A minibinder against a putative pre-16S rRNA nuclease

The binder covered a broad surface of a putative pre-16S rRNA nuclease from Actinomycetes. That surface comprised a loop with exposed hydrophobic side chains, the adjoining strands, and flanking helices that mixed nonpolar and charged residues.

Target sequence: MRTGARIAVDVGEVRVGVARSDSAGILATPVGTFQRHKDDFSAVISLVHELDALEVIVGLPLNMDGSEGKSAKNARRWARRVARRIYPVSVRLVDERLSTVSAHSLLHQAGRKEITHRSVIDQVAAVIILESALAQERSTLAPPGELVEIQEN

The starting binder had 90 residues and five helices: MLPFAESFREYLRRSPEALASYRERYRAASESGRAGEFERRKRAAARAAGLDPSRPFLELSDEEAVEVLAYMVDGVDQSPEGRALQARLQ

The two are predicted to dock like this:
């Protein structure tokens, strides 16, 4: 396991859920939920600096068959924009299908009926993404997921 | 217990692989001498869960480990440090 805090992001259409780890990469904890139409990049950038983060992990919501839909393309676009802003801190995309209990199953338990639990659902999703990334790094002894390349237009 | 911690407990109960991954990550950090903060939080969480705080994390049963981990995240976003961080990010 590499040393340093990881920051994980669940990129939704309306909100961004954020989680963090300790520097040893053991415990994943929620940070908060931020609106997409506000300074969600500024919030993540500030957190990267505040924690001296090792890297940012962005969940990649692939379709069940592994294809990329609108959500996956949105996550990739968001990740590229952050990667430019925090360079040389890396951004990695982690396949959300690797969790044995999907965020989807947990998100359905309370989300439709209880507006006061919406932020909890977003926080759970971000934590599960981070858990998957930490588990992958421990298992492979390599950085998780796909590195987001910074490319000129 | 607050709603995030309750959801996290259910997540761990549904995912034996997640619990196994926590044990593996803890073991690796402990072997490298980097588990000190986790140990402090684990002792406080064990106490809150009604468990003996001196029991090693790796000796806990599955159910005991799930409870301790859930208590470790209970109210984490409501601590003075957590509230300050969220205020900067909100």
């Amino acid at each position: 396991m590499r040393t340093g805090a990881r920051i994980a992001v669940d990129v939704g259409e309306v909100r961004v859920g954020v989680a963090r780890s300790d520097s040893a990469g053991i415990l994943a904890t929620p940070v908060g939920t931020f609106q997409r139409h506000k300074d969600d990049f500024s919030a993540v950038i500030s957190l990267v600096h505040e924690l001296d983060a090792l890297e940012v992990i962005v969940g990649l919501p692939l379709n069940m068959d592994g294809s990329e839909g609108k959500s996956a393309k949105n996550a990739r676009r968001w990740a590229r924009r952050v990667a430019r802003r925090i360079y040389p801190v890396s951004v990695r995309l982690v396949d959300e299908r690797l969790s044995t209990v999907s965020a989807h199953s947990l998100l359905h338990q309370a989300g439709r009926k209880e507006i006061t639990h919406r932020s909890v659902i977003d926080q759970v999703a971000a934590v599960i993404i981070l858990e998957s990334a930490l588990a992958q790094e421990r298992s492979t002894l390599a950085p998780p997921g796909e590195l987001v390349e910074i490319q000129e237009n | 217990m607050l709603p995030f911690a309750e959801s996290f407990r259910e997540y761990l109960r549904r995912s034996p692989e997640a619990l196994a991954s926590y044990r593996e990550r803890y073991r690796a950090a402990s072997e490298s001498g980097r588990a000190g903060e986790f140990e402090r939080r684990k002792r406080a969480a064990a106490r809150a869960a009604g468990l003996d705080p001196s029991r090693p994390f790796l000796e806990l049963s599955d159910e005991e480990a799930v409870e301790v981990l859930a208590y470790m995240v209970d109210g984490v976003d409501q601590s003075p440090e957590g509230r300050a961080l969220q205020a900067r990010l909100q």

All structures and changes in binding were computed, not measured. Each trial was compared with the reference, the best design up to that point.

Trial 1 substituted A to E at position 28, in binder helix 2, where alanine rested against target R138. The variant ranked far lower and was set aside. The glutamate found no lasting partner, the binder shifted, and helix 1 lost some packing. Despite the opposite charge nearby, there may have been room only for a small side chain.

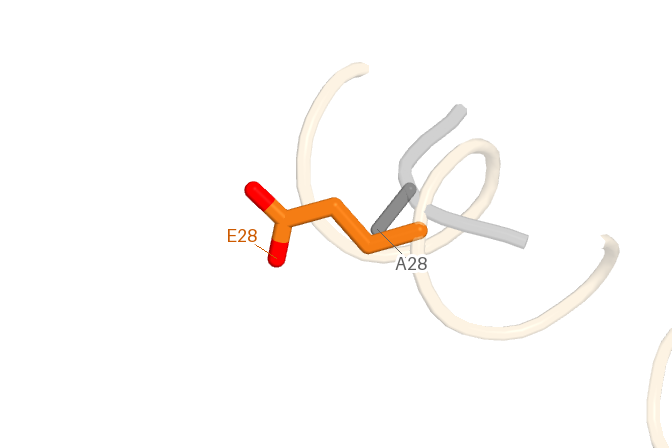
A to E at position 28, with the old binder overlaid on the new pose, the old side chain gray, the new one orange, and no target residue (blue elsewhere) near enough to draw. Only one of the repeated predictions is pictured each time, with dashes for its possible hydrogen bonds; some don't hold up in repeat predictions, and the text doesn't count them.

Trial 2 changed R to A at position 14, in helix 1, where arginine grazed target S105, L106 and Q109. This was predicted to strengthen binding and became the reference. Alanine only brushed target Q109, but the binder resettled, bringing its F4 against target L106 and its S7 against target A110. Removing a long, poorly engaged side chain perhaps let the helix sit more comfortably.

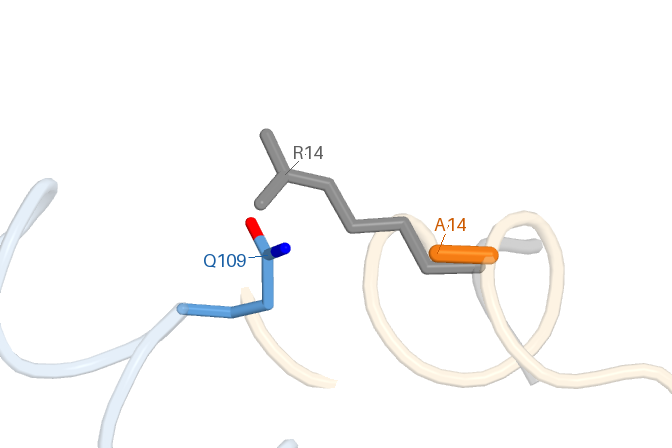
R to A at position 14 beside target Q109, with the old binder overlaid on the new pose.

Trial 3 changed R to V at position 25, in helix 2. The arginine hydrogen bonded to the backbone of target I26, lay against target I26 and R138, and formed a salt bridge with target E131. The variant was a far poorer predicted binder. Valine kept the packing but neither polar interaction, and the pose moved, suggesting that arginine's reach and hydrogen bonding anchored this helix.

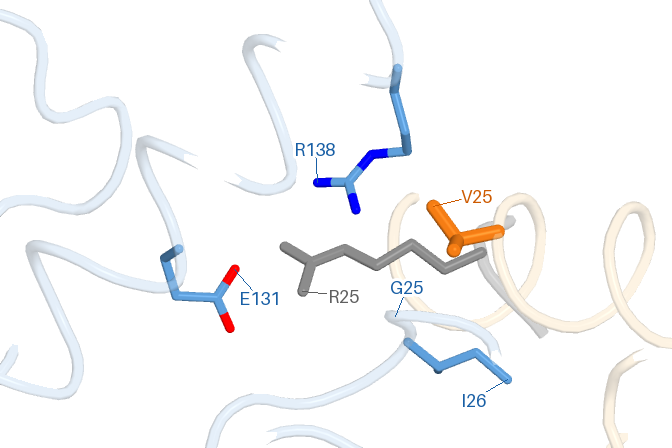
R to V at position 25, with target G25, I26, E131 and R138.

Trial 4 combined S to K at position 7, Y to R at 11, Y to F at 26 and G to Q at 82. Binder S7 touched target A110, Y11 met target S102, S105 and L106, Y26 met target I26, and G82 had no stable partner. The ranking was essentially unchanged, and the reference stayed. Phenylalanine preserved the contact with target I26, so the hydroxyl seemed dispensable, while the other new residues made only glancing contacts.

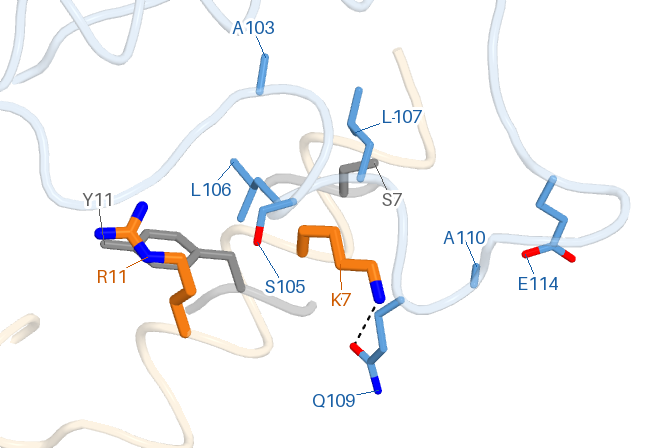
Y to R at position 11 and S to K at 7, near target L106, L107 and A110.

Trial 5 substituted E to H at position 37, in helix 3, where glutamate paired with target R20, touched target D22 and hydrogen bonded to target S23. Predicted binding stayed about level, and the substitution was not kept. Histidine merely leaned on target S23. The lost polar contacts may have been worth little, as often happens when water competes for them.

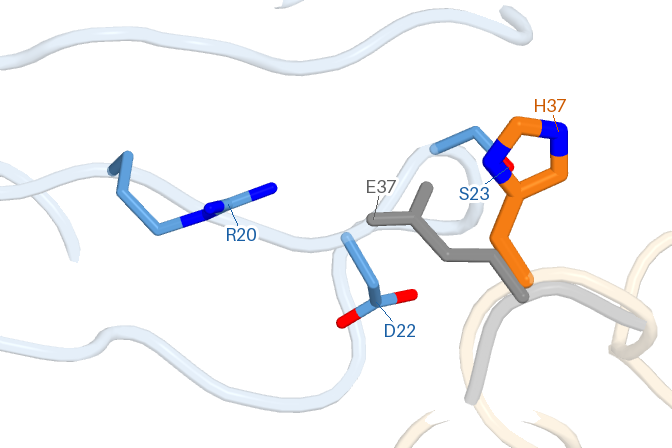
E to H at position 37, with target R20, D22 and S23.

Trial 6 changed R to L at position 25, A to Q at 29, F to L at 38 and L to F at 69. The first three original residues surrounded target I26, and the fourth touched target L27. The variant was expected to be a much weaker binder and could not be placed reliably on the target. Losing binder R25 was a plausible cause, given trial 3, but the other substitutions could have contributed.

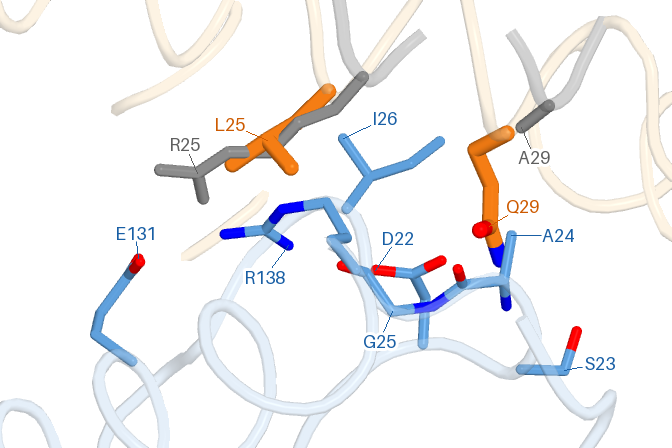
R to L at position 25 and A to Q at 29, overlaid on the earlier pose near target I26, E131 and R138.

Trial 7 combined Y to V at position 22, R to Y at 25, A to Y at 29 and L to I at 89. Binder Y22, R25 and A29 all touched target I26, the first two also bonding to target E131, while binder L89 met target G32 and F34. This design ranked far lower. With no trustworthy pose, its contacts could not explain why, though it too lacked the arginine.

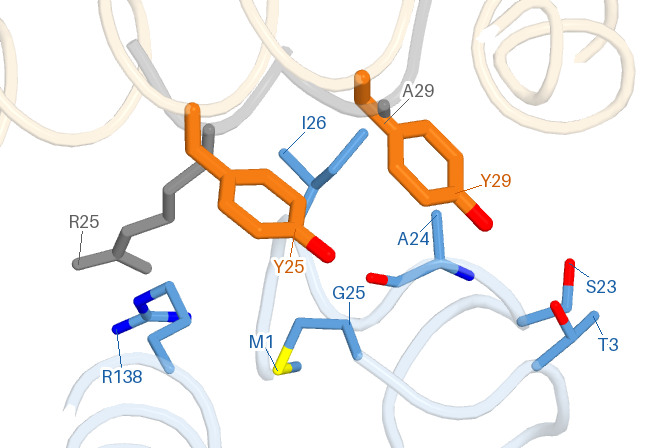
R to Y at position 25 and A to Y at 29, overlaid on the earlier pose near target G25, I26 and R138.

Trial 8 changed S to L at position 7, where serine in helix 1 touched target A110. The result was a better predicted binder and the new reference. Leucine reached target L107 and V124, and as the pose adjusted, binder F8 regained target V127 and binder E6 paired with target R112. A larger nonpolar side chain probably covered this hydrophobic patch better than serine, or the lysine of trial 4.

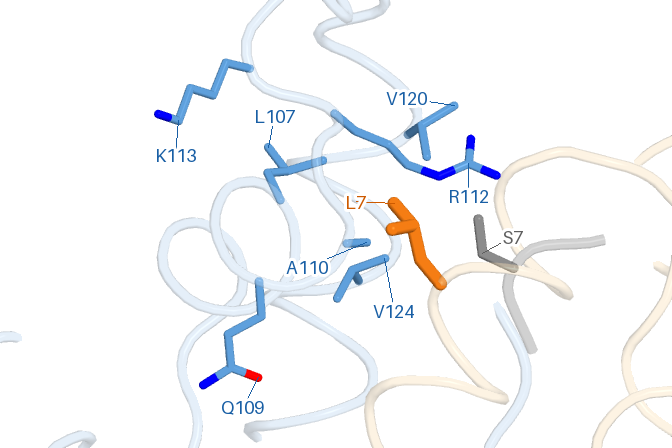
S to L at position 7, with target L107, A110, V120 and V124.

Trial 9 substituted F to E at position 4, whose ring in helix 1 lay among target P30, Q123, V124 and V127. This was predicted to weaken binding. Of those partners glutamate retained only P30, and the binder moved. The likely cost was lost nonpolar packing with no hydrogen bond in return.

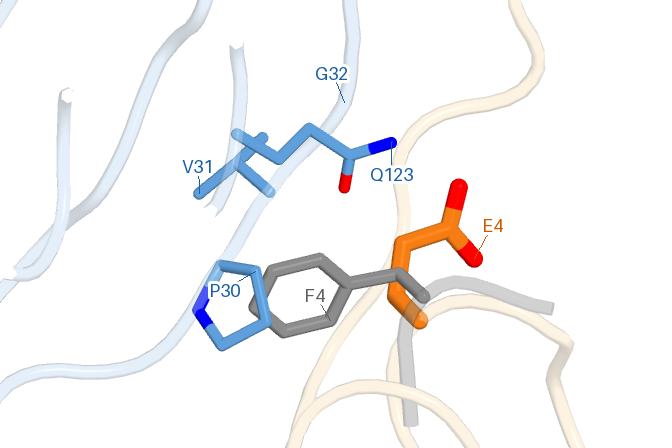
F to E at position 4 near target P30 and Q123, with the old binder overlaid on the new pose.

Trial 10 combined F to E at position 4 with E to R at 6, D to M at 77 and Q to P at 86. Binder F4 sat as just described, and E6 paired with target R112. Binder D77, in helix 4, touched target P30 and hydrogen bonded to target Q123, while Q86, in helix 5, bonded to the backbone of target V31. The variant ranked higher, and all four substitutions were carried forward.

Binder E4 now hydrogen bonded to target Q123, R6 paired with target E114, M77 lay on target P30, and P86 skimmed target V31. Binder L7 also gained target V120 and I121. Removing the aspartate may have freed target Q123 for the glutamate and avoided two neighboring negative charges, although no single substitution could be credited.

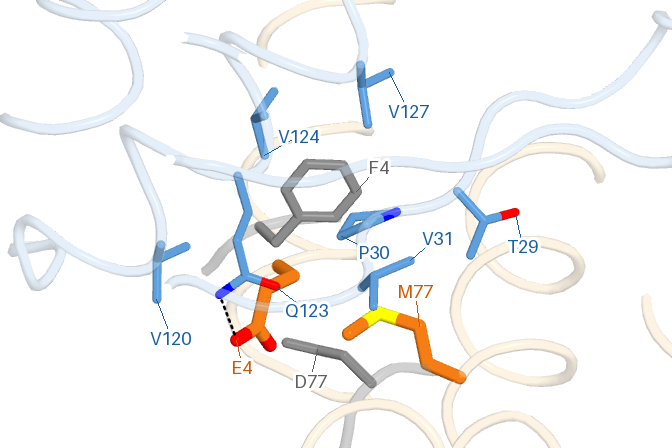
F to E at position 4 and D to M at 77, with target P30, V120 and Q123.

Trial 11 changed E to Y at position 4, where glutamate touched target P30 and V120 and bonded to target Q123. The variant was expected to be a weaker binder. Tyrosine met target P30, Q123 and V124 without that hydrogen bond, and binder P3, L7 and F8 each lost packing. In this background, a bulky ring apparently disturbed the seating of helix 1.

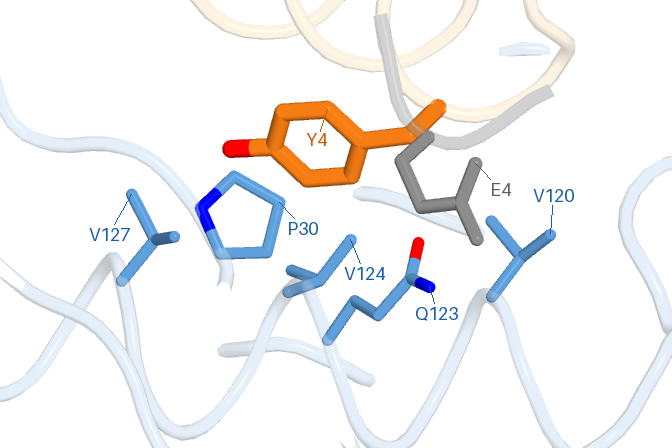
E to Y at position 4, with target P30, Q123 and V124.

Trial 12 substituted Y to T at position 22, where tyrosine in helix 2 covered target I26 and L27 and hydrogen bonded to target E131. Predicted binding hardly changed, so the reference stood. Threonine scarcely reached the target, but binder R25 formed a salt bridge with target E131, which may have compensated.

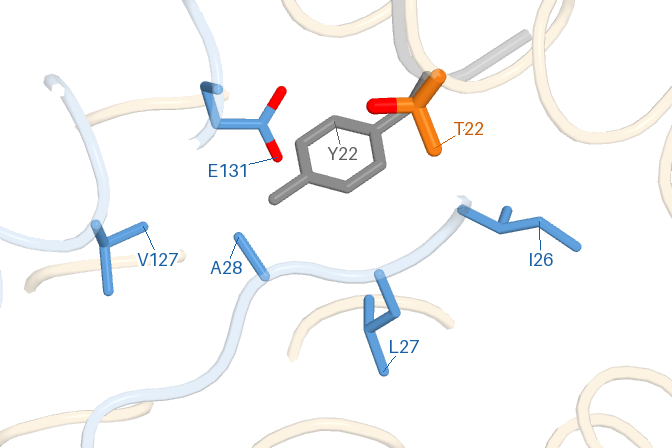
Y to T at position 22, with target I26, L27 and E131.

Trial 13 changed S to Y at position 15, L to N at 85, R to K at 88 and L to F at 89. Binder S15, in a loop, grazed target L106. In helix 5, both leucines touched target L47 and nearby strand residues, and the arginine paired with target E50. The variant ranked about equally and was not adopted. Asparagine gave up most of its predecessor's packing, but tyrosine reached target L98 and L106, lysine kept the salt bridge, and phenylalanine met target F34, A43 and S46. Gains and losses possibly cancelled.

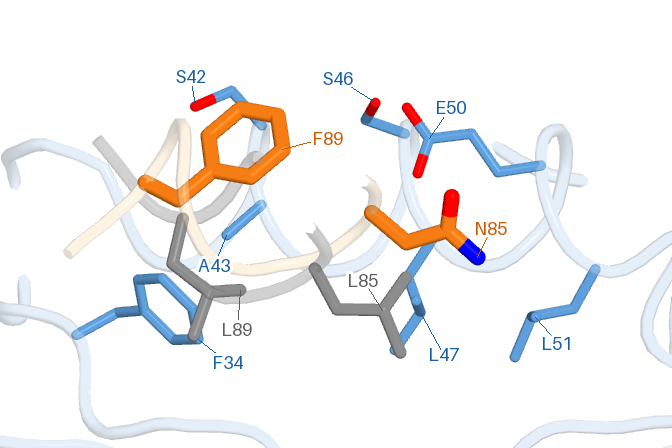
L to F at position 89 and L to N at 85, with target F34, A43, L47 and E50.

Trial 14 combined P to Y at position 3, E to Y at 10, R to N at 34 and F to L at 38. The original residues contacted, respectively, target V120, target A110 and E114, the backbone of target A24, and target I26. The set was predicted to weaken binding greatly. Binder Y3 bonded to target S119, Y10 met target I115, and L38 stayed on the target loop, but N34 lost the backbone bond. The pose shifted, pulling binder L7 off target L107 and I121. The two new rings may have displaced helix 1, though neither was tested alone.

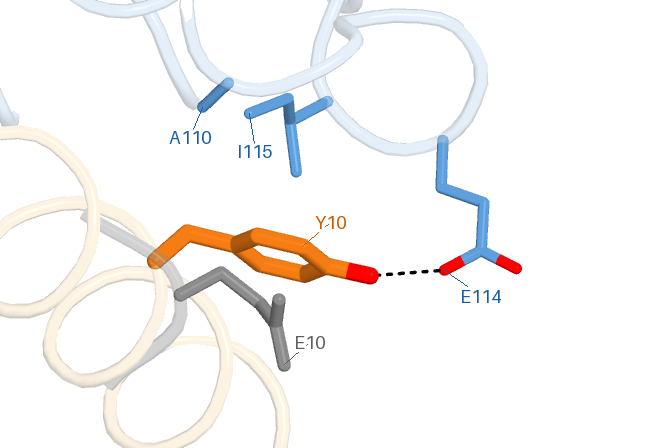
E to Y at position 10 near target A110, E114 and I115, with the old binder overlaid on the new pose.

Trial 15 changed F to M at position 38, where the ring in helix 3 rested on target I26. This gave a comparable predicted binder, and the reference remained. Methionine spread across target D22, I26 and L27, suggesting that a flexible nonpolar chain could stand in for the ring.

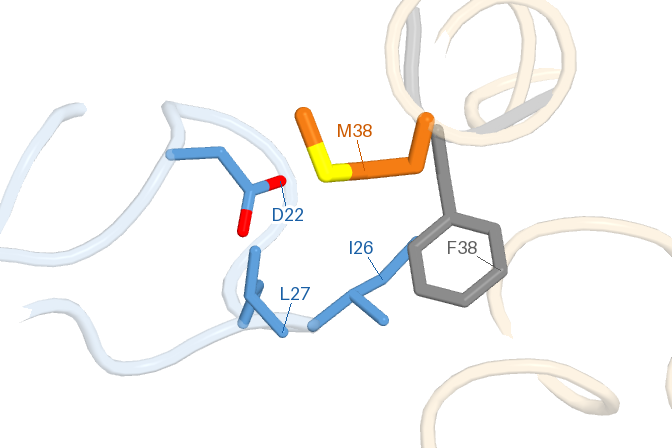
F to M at position 38, with target D22, I26 and L27.

Trial 16 changed E to K at position 10, Y to N at 11, L to V at 69 and L to Q at 85. Binder E10 sat near the like charge of target E114, and Y11 touched target A103 and I128 and bonded to target E131. Binder L69 grazed target L27, and L85 contacted target V31, L47, E50 and L51. The ranking held about steady, leaving the reference in place. Lysine paired with target E114, asparagine met target L106, and valine and glutamine made only light contact. The new salt bridge perhaps offset the lost packing.

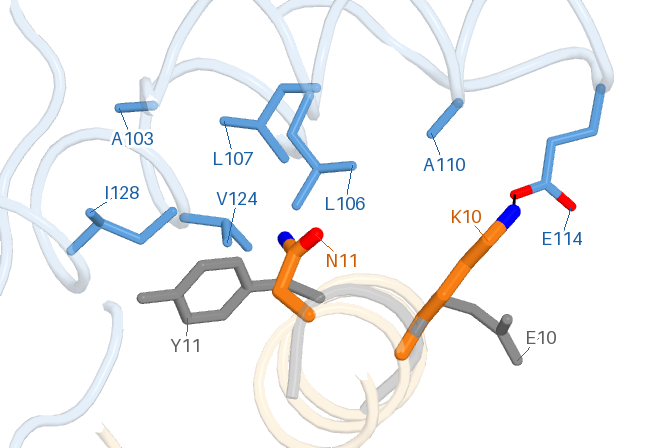
Y to N at position 11 and E to K at 10, with target A103, L106, E114 and I128.

Trial 17 substituted F to R at position 8, where phenylalanine in helix 1 lay against target V127. The variant was a poorer predicted binder. Arginine hydrogen bonded to the backbone of target A28, but the binder shifted and its L7 left target L107. That bond probably did not repay placing a charge against a nonpolar surface.

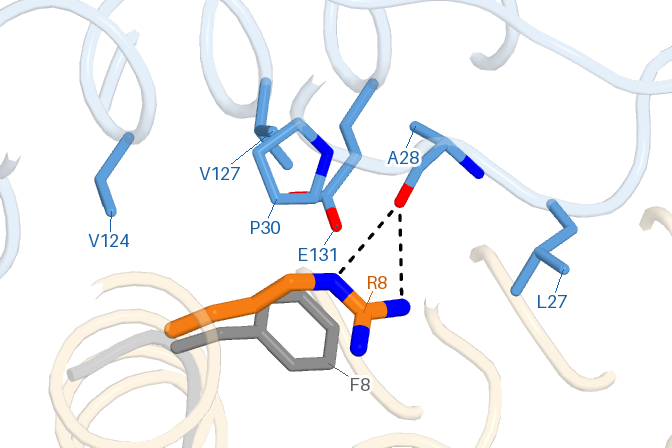
F to R at position 8, with target A28, V124 and V127.

The best design overall came from trial 10 and ranked far higher than the start. It carried F to E at position 4, E to R at 6, S to L at 7, R to A at 14, D to M at 77 and Q to P at 86.

Its sequence: MLPEARLFREYLRASPEALASYRERYRAASESGRAGEFERRKRAAARAAGLDPSRPFLELSDEEAVEVLAYMVDGVMQSPEGRALPARLQ

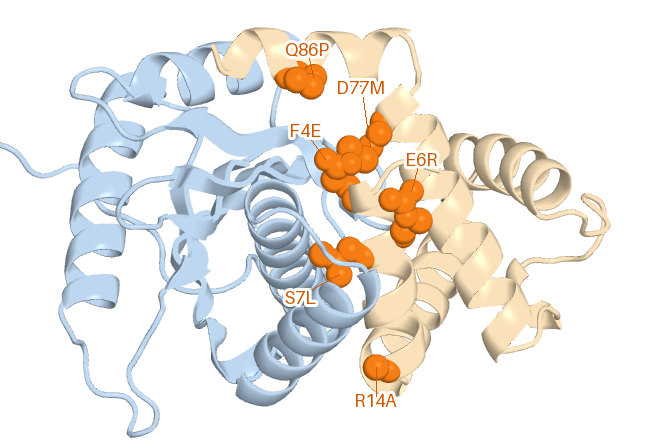
The final complex, with the target pale blue, the binder pale orange, and side chains that differ from the start as orange spheres.

The predictions favored a nonpolar face on binder helix 1, with leucine at 7 against target L107, V120, I121 and V124, phenylalanine at 8 against target V127, and a small residue at 14. Position 4 depended on context: phenylalanine outranked glutamate at first, but alongside binder R6, M77 and P86, a glutamate bonded to target Q123 outranked tyrosine. On helix 2, they favored arginine at 25, bonded to the target backbone around I26, and alanine at 28 beside target R138.

There was more latitude at binder positions 22, 37 and 38, which accepted threonine, histidine and methionine, and, within combinations, at 11, 85, 88 and 89. The changes to avoid, by these predictions, were replacing the arginine at 25, placing glutamate at 28 or arginine at 8, and possibly adding bulky rings near the start of helix 1.